The target is a bacterial HicB-like antitoxin domain-containing protein: MKSYNYPVTIKILYEKEAKEAPYIAYIPEFDVSSCGKTEEIAVKNVRQALEITIEEVKRKGNLEEFLQESGISVKKSLFSFPKIIIQPFPFYL

The starting antibody Fv, numbered sequentially along each chain, is: VH: EVQLVQSGAEVKKPGSSVKVSCKASGYTIYFYRNHWVRQAPGQGLEWIGEILELFDVIKYNQKFKDRATLTVDKSTSTAYMELSSLRSEDTAVYYCARSEWLVFASGLDVWGQGTLVTVSS VL: DIQMTQSPSSVSASVGDRVTITCKASQSTYFDPAWYQQKPGKSPKLLIYKGGTLASGVPSRFSDSGSGTDFTLTISSLQPEDFATYFCQQSRIKTTTFGGGTKVEIK

Here is the predicted structure of the unmutated complex.
Amino acid sequence: MKSYNYPVTIKILYEKEAKEAPYIAYIPEFDVSSCGKTEEIAVKNVRQALEITIEEVKRKGNLEEFLQESGISVKKSLFSFPKIIIQPFPFYL
Amino acid sequence: EVQLVQSGAEVKKPGSSVKVSCKASGYTIYFYRNHWVRQAPGQGLEWIGEILELFDVIKYNQKFKDRATLTVDKSTSTAYMELSSLRSEDTAVYYCARSEWLVFASGLDVWGQGTLVTVSS
Amino acid sequence: DIQMTQSPSSVSASVGDRVTITCKASQSTYFDPAWYQQKPGKSPKLLIYKGGTLASGVPSRFSDSGSGTDFTLTISSLQPEDFATYFCQQSRIKTTTFGGGTKVEIK
Repeated sequence: MKSYNYPVTIKILYEKEAKEAPYIAYIPEFDVSSCGKTEEIAVKNVRQALEITIEEVKRKGNLEEFLQESGISVKKSLFSFPKIIIQPFPFYL
Repeated sequence: EVQLVQSGAEVKKPGSSVKVSCKASGYTIYFYRNHWVRQAPGQGLEWIGEILELFDVIKYNQKFKDRATLTVDKSTSTAYMELSSLRSEDTAVYYCARSEWLVFASGLDVWGQGTLVTVSS
Repeated sequence: DIQMTQSPSSVSASVGDRVTITCKASQSTYFDPAWYQQKPGKSPKLLIYKGGTLASGVPSRFSDSGSGTDFTLTISSLQPEDFATYFCQQSRIKTTTFGGGTKVEIK
């Protein structure tokens, strides 16, 4: 069984209007989100949501196309990932 | 009560723009994906795009990408769709609708009443 | 972009008939499509989403099935209030596409 590690982005924000689960986590590459009582729980939950989505897509036989839409190139012998860089950008008001 | 109430019908000339509003009540607008869908007379449904304001995520049907602009005003709980460079084939009823924010394939569970936009010379 | 082709474009049936509407995707879909009902002069109404989940208030005579690229909506026993146009919808990460619609006319 092959295991693949590819980079995903997890954006987290605090939203007090979400009450019991104010930490909101979002994975833009796959358009998957979740929430939690803490940042750590929100990250755990969004990873689980992505796993469930991937398993459903894989069960339908569409995993390669799904990964390609998210920006991952999949070939028989090689995966090609986009490089993700986080850079500070100054913004003055 | 959860509802979406849209602005009234509009008559526009070719080359102009239209901005349709969609006021949400009974729920927090930026926790939902706000979709725009149009229906030309006697025709089917055509998805224009969606916006999830919570994360500044905006998606467009490629057909409309250069002419459509989707926004949400959180303070008034109102979503907007602006379509520029109008042509006669843009004559349609324009609907707003929502889907749950957590999963991109959740279905459009609440729809506005529609806004007729007529483009004629 | 993925295309969704519905057939038939229209169907005439009697009350009590079993009606089947098909929706064919040009490529495999990630999820089963959602289904909508639209009556003349009204907004669409969600019937089914997430591969078989009935929306609130939708009667059990509505069901869906399908795999790969071929999907169906079935009305097991057509009622007079089912006169409407029906649409399928699929979603990918970046786009959503509706089928062209199927008009159900009651004889």

All structures here are modeled, and every effect on binding is a prediction rather than a measurement.

Design 1 combines heavy F31K with heavy L102Y and ranks lower than the starting Fv, which serves as the baseline. Heavy F31 lies against target E15, E17 and A18, whereas lysine only grazes A18. Heavy Y102 gains a backbone hydrogen bond to target S33, which may not offset the lost packing.

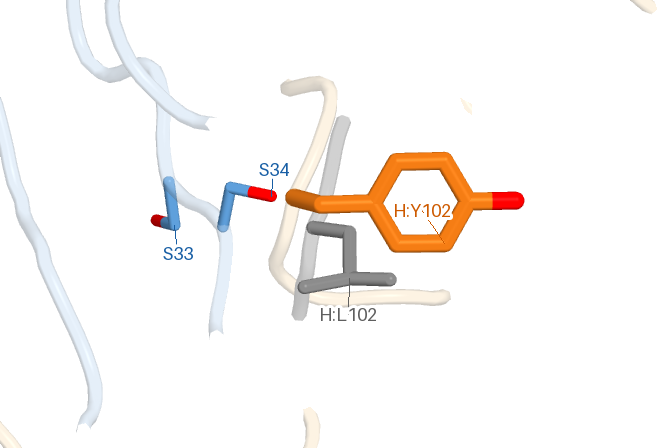
Heavy L102Y is shown with target S33 and S34, with the old side chain gray, the new one orange and target residues blue. Only one of the repeated predictions is pictured each time, with dashes for its possible hydrogen bonds; the text follows the consensus of the predictions, so the two can differ.

Design 2, heavy R33Y with light R92Q, comes out far behind in the prediction. In the baseline, heavy R33 forms a salt bridge with target D31, and light R92 pairs with target E65 and E69. The variant cannot be placed reliably, but removing positive charge opposite these acidic residues is a likely cause.

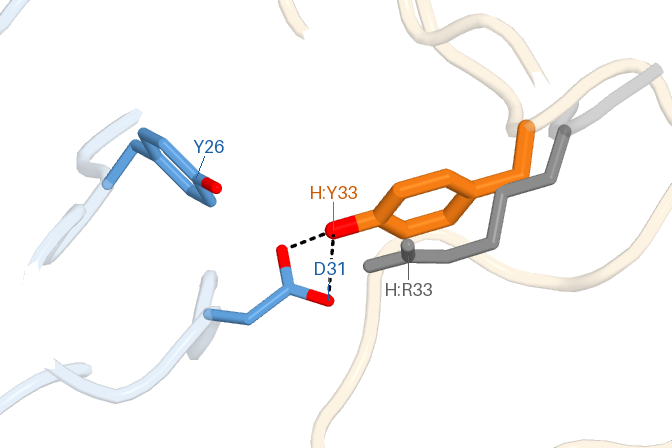
Heavy R33Y is shown with target Y26 and D31.

Design 3 pairs heavy Y30P with light R92Y and is predicted to be deleterious. Proline loses the contact with target E15, while light Y92 merely brushes target E69 in place of the salt bridges. Light I93 also leaves target F30 and S70, so either substitution could be responsible.

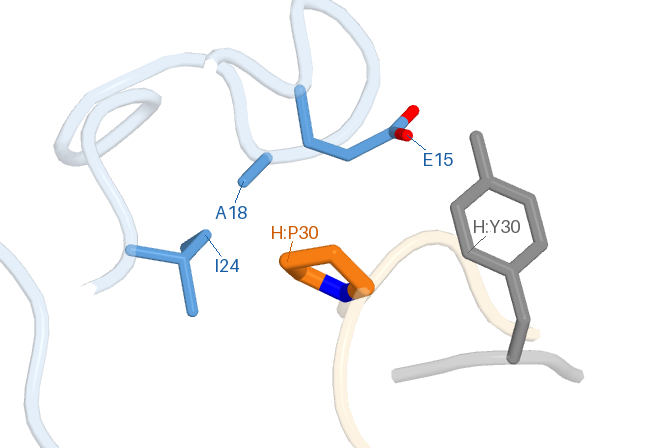
Heavy Y30P is shown with target E15, A18 and I24, with the old binder overlaid on the new pose.

Design 4 introduces light S28D and Y30E and ranks lower. Light S28 normally hydrogen-bonds to target N62, and light Y30 rests on target V57, N62, E65, F66 and E69. The new pose is uncertain, although the added carboxylates plausibly suit this acidic, partly hydrophobic surface poorly.

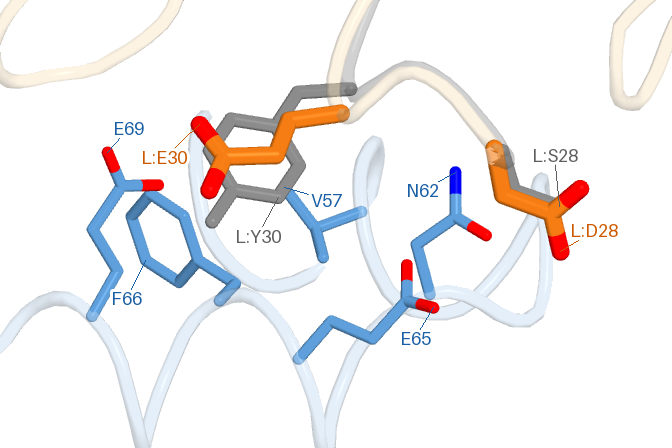
Light Y30E and S28D appear with target V57, N62, E65, F66 and E69.

Design 5, light D32G with light I93V, falls behind in the prediction. Glycine cannot keep the salt bridge to target K60, and valine shortens a side chain that meets target F30, F66, E69 and S70. No dependable pose shows which loss matters more.

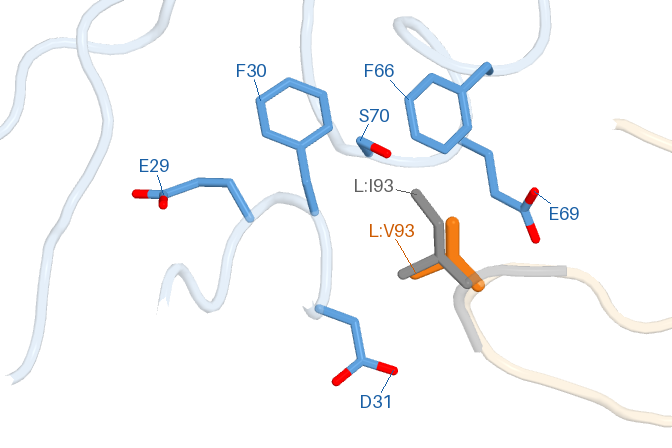
Light I93V appears with target F30, F66, E69 and S70.

Design 6 carries heavy Y30F and F104L and is predicted to be neutral. Heavy F30 retains contact with target E15 and adds E17, while heavy L104 still lies against target D31. Neither the tyrosine hydroxyl nor the ring at heavy 104 seems essential. The starting Fv remains the baseline.

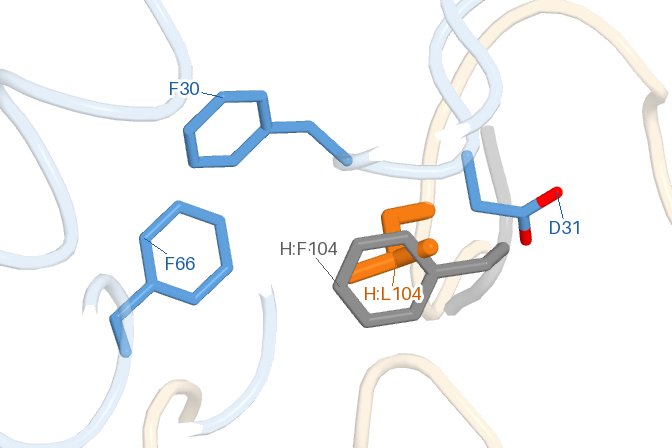
Heavy F104L is drawn with target F30, D31 and F66.

Design 7 combines heavy W101L with heavy L102Y and comes out ahead in the prediction, becoming the baseline. Leucine gives up tryptophan's contact with target I24 but keeps the packing and backbone hydrogen bond at target S33. Heavy Y102 now covers target I24, S34 and C35, where the former leucine made only glancing contacts. Tyrosine does not pack this way in design 1, suggesting that a smaller neighbor gives it room.

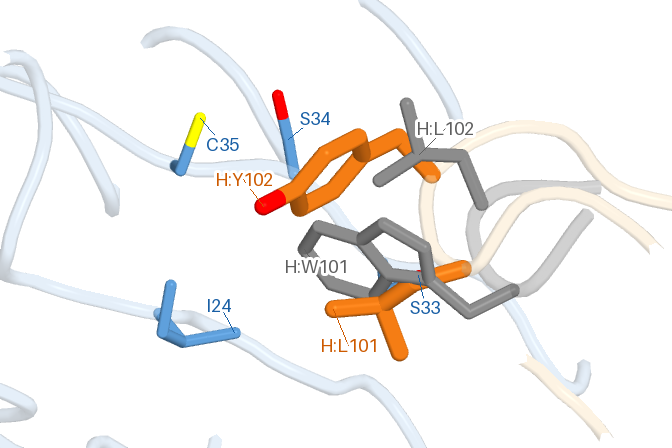
Heavy L102Y and W101L are drawn with target I24, S33, S34 and C35.

Design 8, heavy F55M with heavy Y102M, ranks below this new baseline. Heavy M55 preserves contacts with target K11, L13, I24 and Y26, but heavy M102 trades target I24, S34 and C35 for A49. Heavy F31 also shifts off target E15 and E17. Losing the tyrosine's packing is a plausible cause, though it is not tested alone.

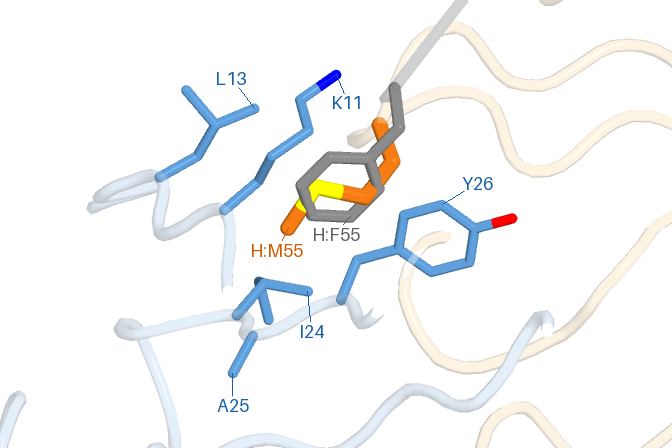
Heavy F55M is shown with target K11, L13, I24, A25 and Y26.

Design 9 introduces heavy V103D and F104P and ranks about level, leaving the baseline unchanged. Neither residue at heavy 103 engages the target consistently, and proline keeps only a marginal contact with target D31. These side chains appear to contribute little directly.

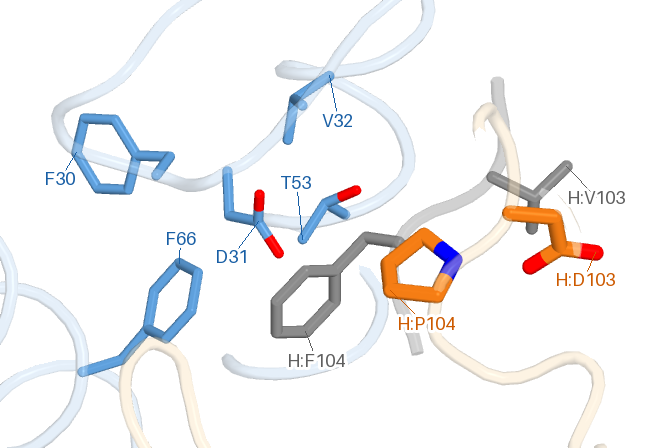
Heavy F104P and V103D appear with target F30, D31, V32, T53 and F66.

Design 10 pairs heavy R33Q with light R92K and is predicted to be strongly deleterious. In the baseline, heavy R33 holds both the carboxylate and the backbone of target D31, while light R92 bridges to target E65. The variant has no reliable placement. Because lysine preserves its charge, suspicion falls on heavy R33Q, although arginine's shape may matter at both sites.

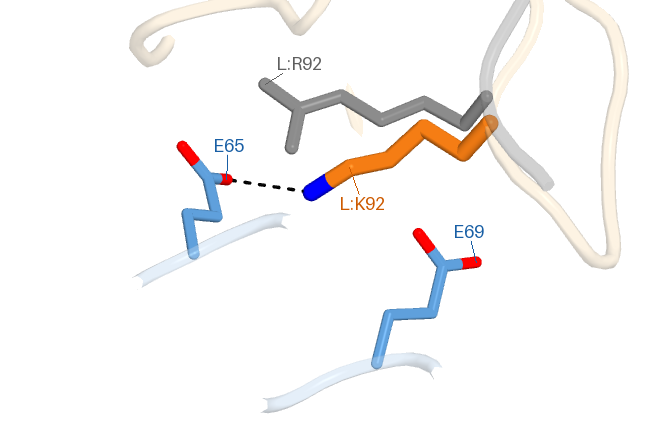
Light R92K is drawn with target E65 and E69.

Design 11, heavy R33H with heavy L54I, ranks lower. Histidine only skims target D31 and S33, losing the salt bridge and hydrogen bond, and heavy 54 moves from target L13 to I24. The result again suggests that target D31 favors a long, positively charged partner.

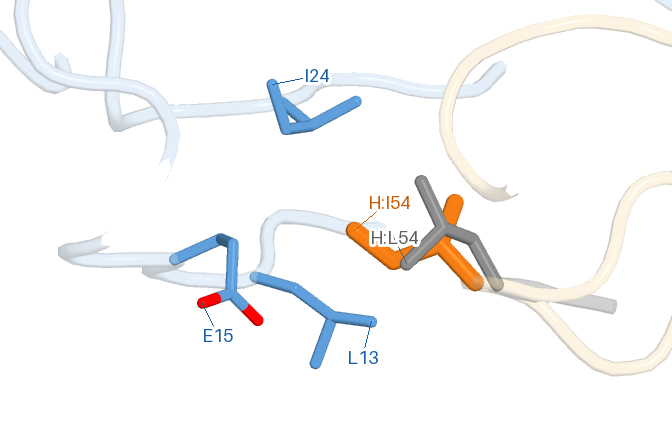
Heavy L54I is shown with target L13, E15 and I24.

Design 12 carries heavy F55L and L101Y, is predicted to be neutral, and is not retained. Heavy L55 keeps target Y26 but loses K11, L13 and I24, while heavy Y101 preserves the interactions with target S33. The contacts do not explain why the reduced packing has no apparent cost.

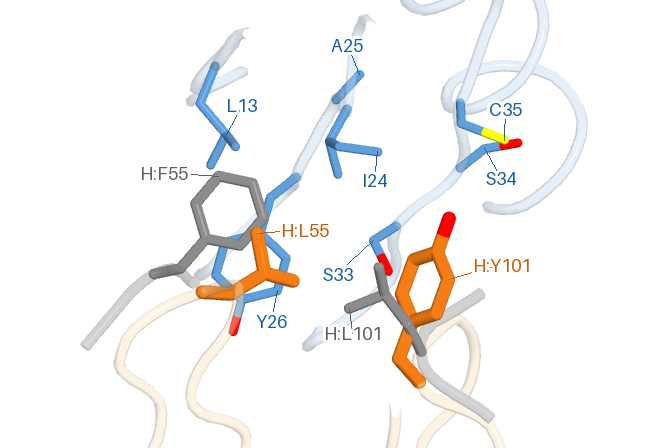
Heavy F55L and L101Y appear with target L13, I24, Y26, S33 and S34.

Design 13 combines heavy L52N with heavy F104P and ranks higher, so both substitutions enter the baseline. Asparagine loosens the contact with target Y26, and proline leaves target D31 to graze T53. Elsewhere, heavy Y102 adds packing against target S33 and light R92 regains its salt bridge to target E69, while heavy L101 loses its backbone hydrogen bond. The benefit may therefore be indirect. Heavy F104P also occurs in the neutral design 9, which points to heavy L52N or the combination.

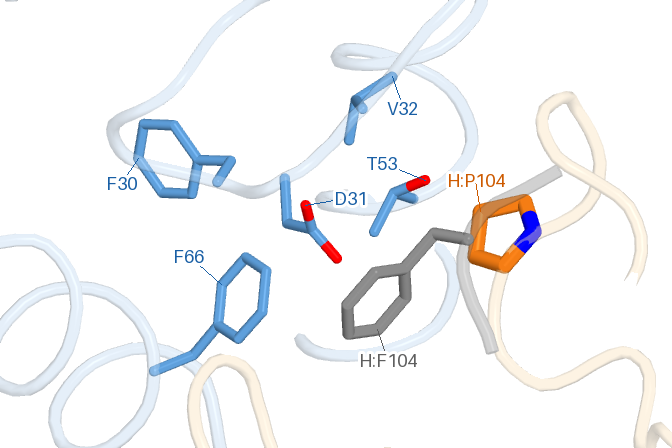
Heavy F104P is drawn with target F30, D31, V32, T53 and F66.

Design 14, heavy Y30S with heavy F31L, is predicted to be beneficial and becomes the baseline. Serine gives up tyrosine's hydrogen bond and packing at target E15. Leucine retains target A18 but releases E15, E17 and I24. In exchange, heavy T28 meets target E17, and heavy K74 in the framework forms a salt bridge with target E15. The smaller side chains may let these neighbors approach the acidic patch.

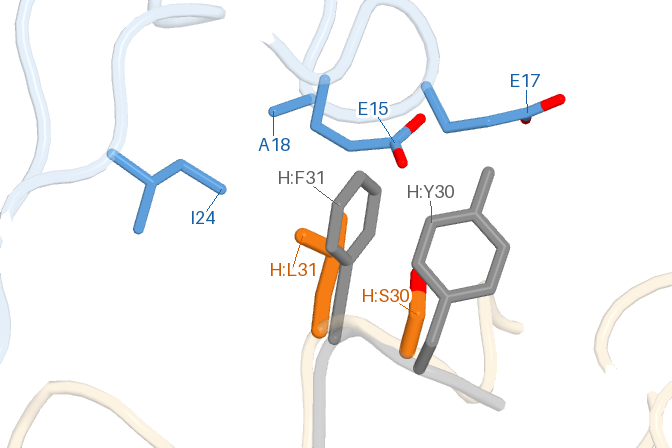
Heavy F31L and Y30S are shown with target E15, E17, A18 and I24.

Design 15 introduces heavy S30D and light Y30F and comes out about even in the prediction, so the baseline stands. Aspartate places a negative charge near target E15. Phenylalanine loses target V57 and the hydrogen bond to target E69, yet still rests on E65, F66 and E69, suggesting that the ring matters more than its hydroxyl.

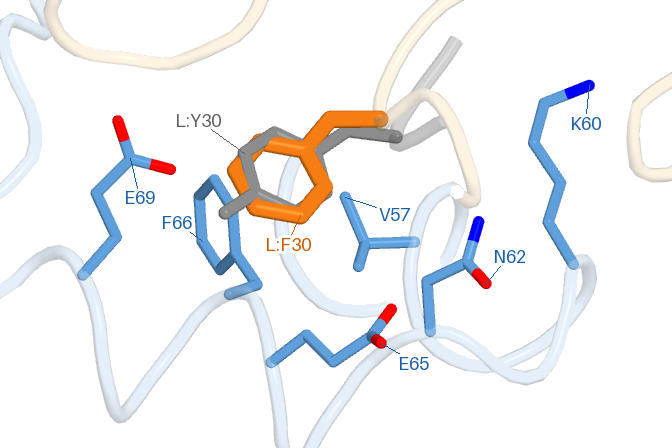
Light Y30F appears with target V57, E65, F66 and E69.

The best overall is design 14, which ranks far above the starting Fv and has an interface predicted with moderate confidence. It carries heavy Y30S, F31L, L52N, W101L, L102Y and F104P, with the light chain unchanged.

Its sequence is: VH: EVQLVQSGAEVKKPGSSVKVSCKASGYTISLYRNHWVRQAPGQGLEWIGEINELFDVIKYNQKFKDRATLTVDKSTSTAYMELSSLRSEDTAVYYCARSELYVPASGLDVWGQGTLVTVSS VL: DIQMTQSPSSVSASVGDRVTITCKASQSTYFDPAWYQQKPGKSPKLLIYKGGTLASGVPSRFSDSGSGTDFTLTISSLQPEDFATYFCQQSRIKTTTFGGGTKVEIK

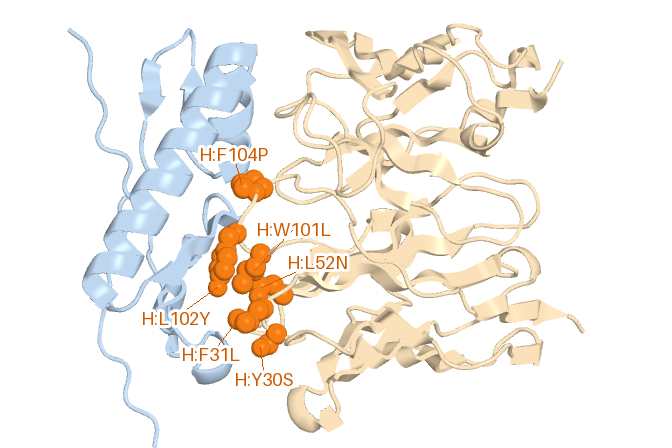
The whole final complex is shown with the target pale blue, the binder pale orange and side chains that differ from the start as orange spheres.

The predictions favor a binder that meets this target's acidic residues with positive charge: heavy R33 and K59 at target D31, light R92 at target E65 and E69, and heavy K74 at target E15. Packing comes from heavy L54, F55 and Y102 on the target strands around I24, and from an aromatic ring at light 30 and isoleucine at light 93 around target F66. Tyrosine at heavy 102 is favored alongside leucine at heavy 101, as are the paired smaller residues at heavy 30 and 31, and asparagine at heavy 52 with proline at heavy 104.

The predictions disfavor replacing heavy R33 or light R92, making light 28 and 30 acidic, trimming light D32 and I93 together, and placing methionine at both heavy 55 and 102. Because substitutions are always made in pairs, each preference at a single position remains an inference.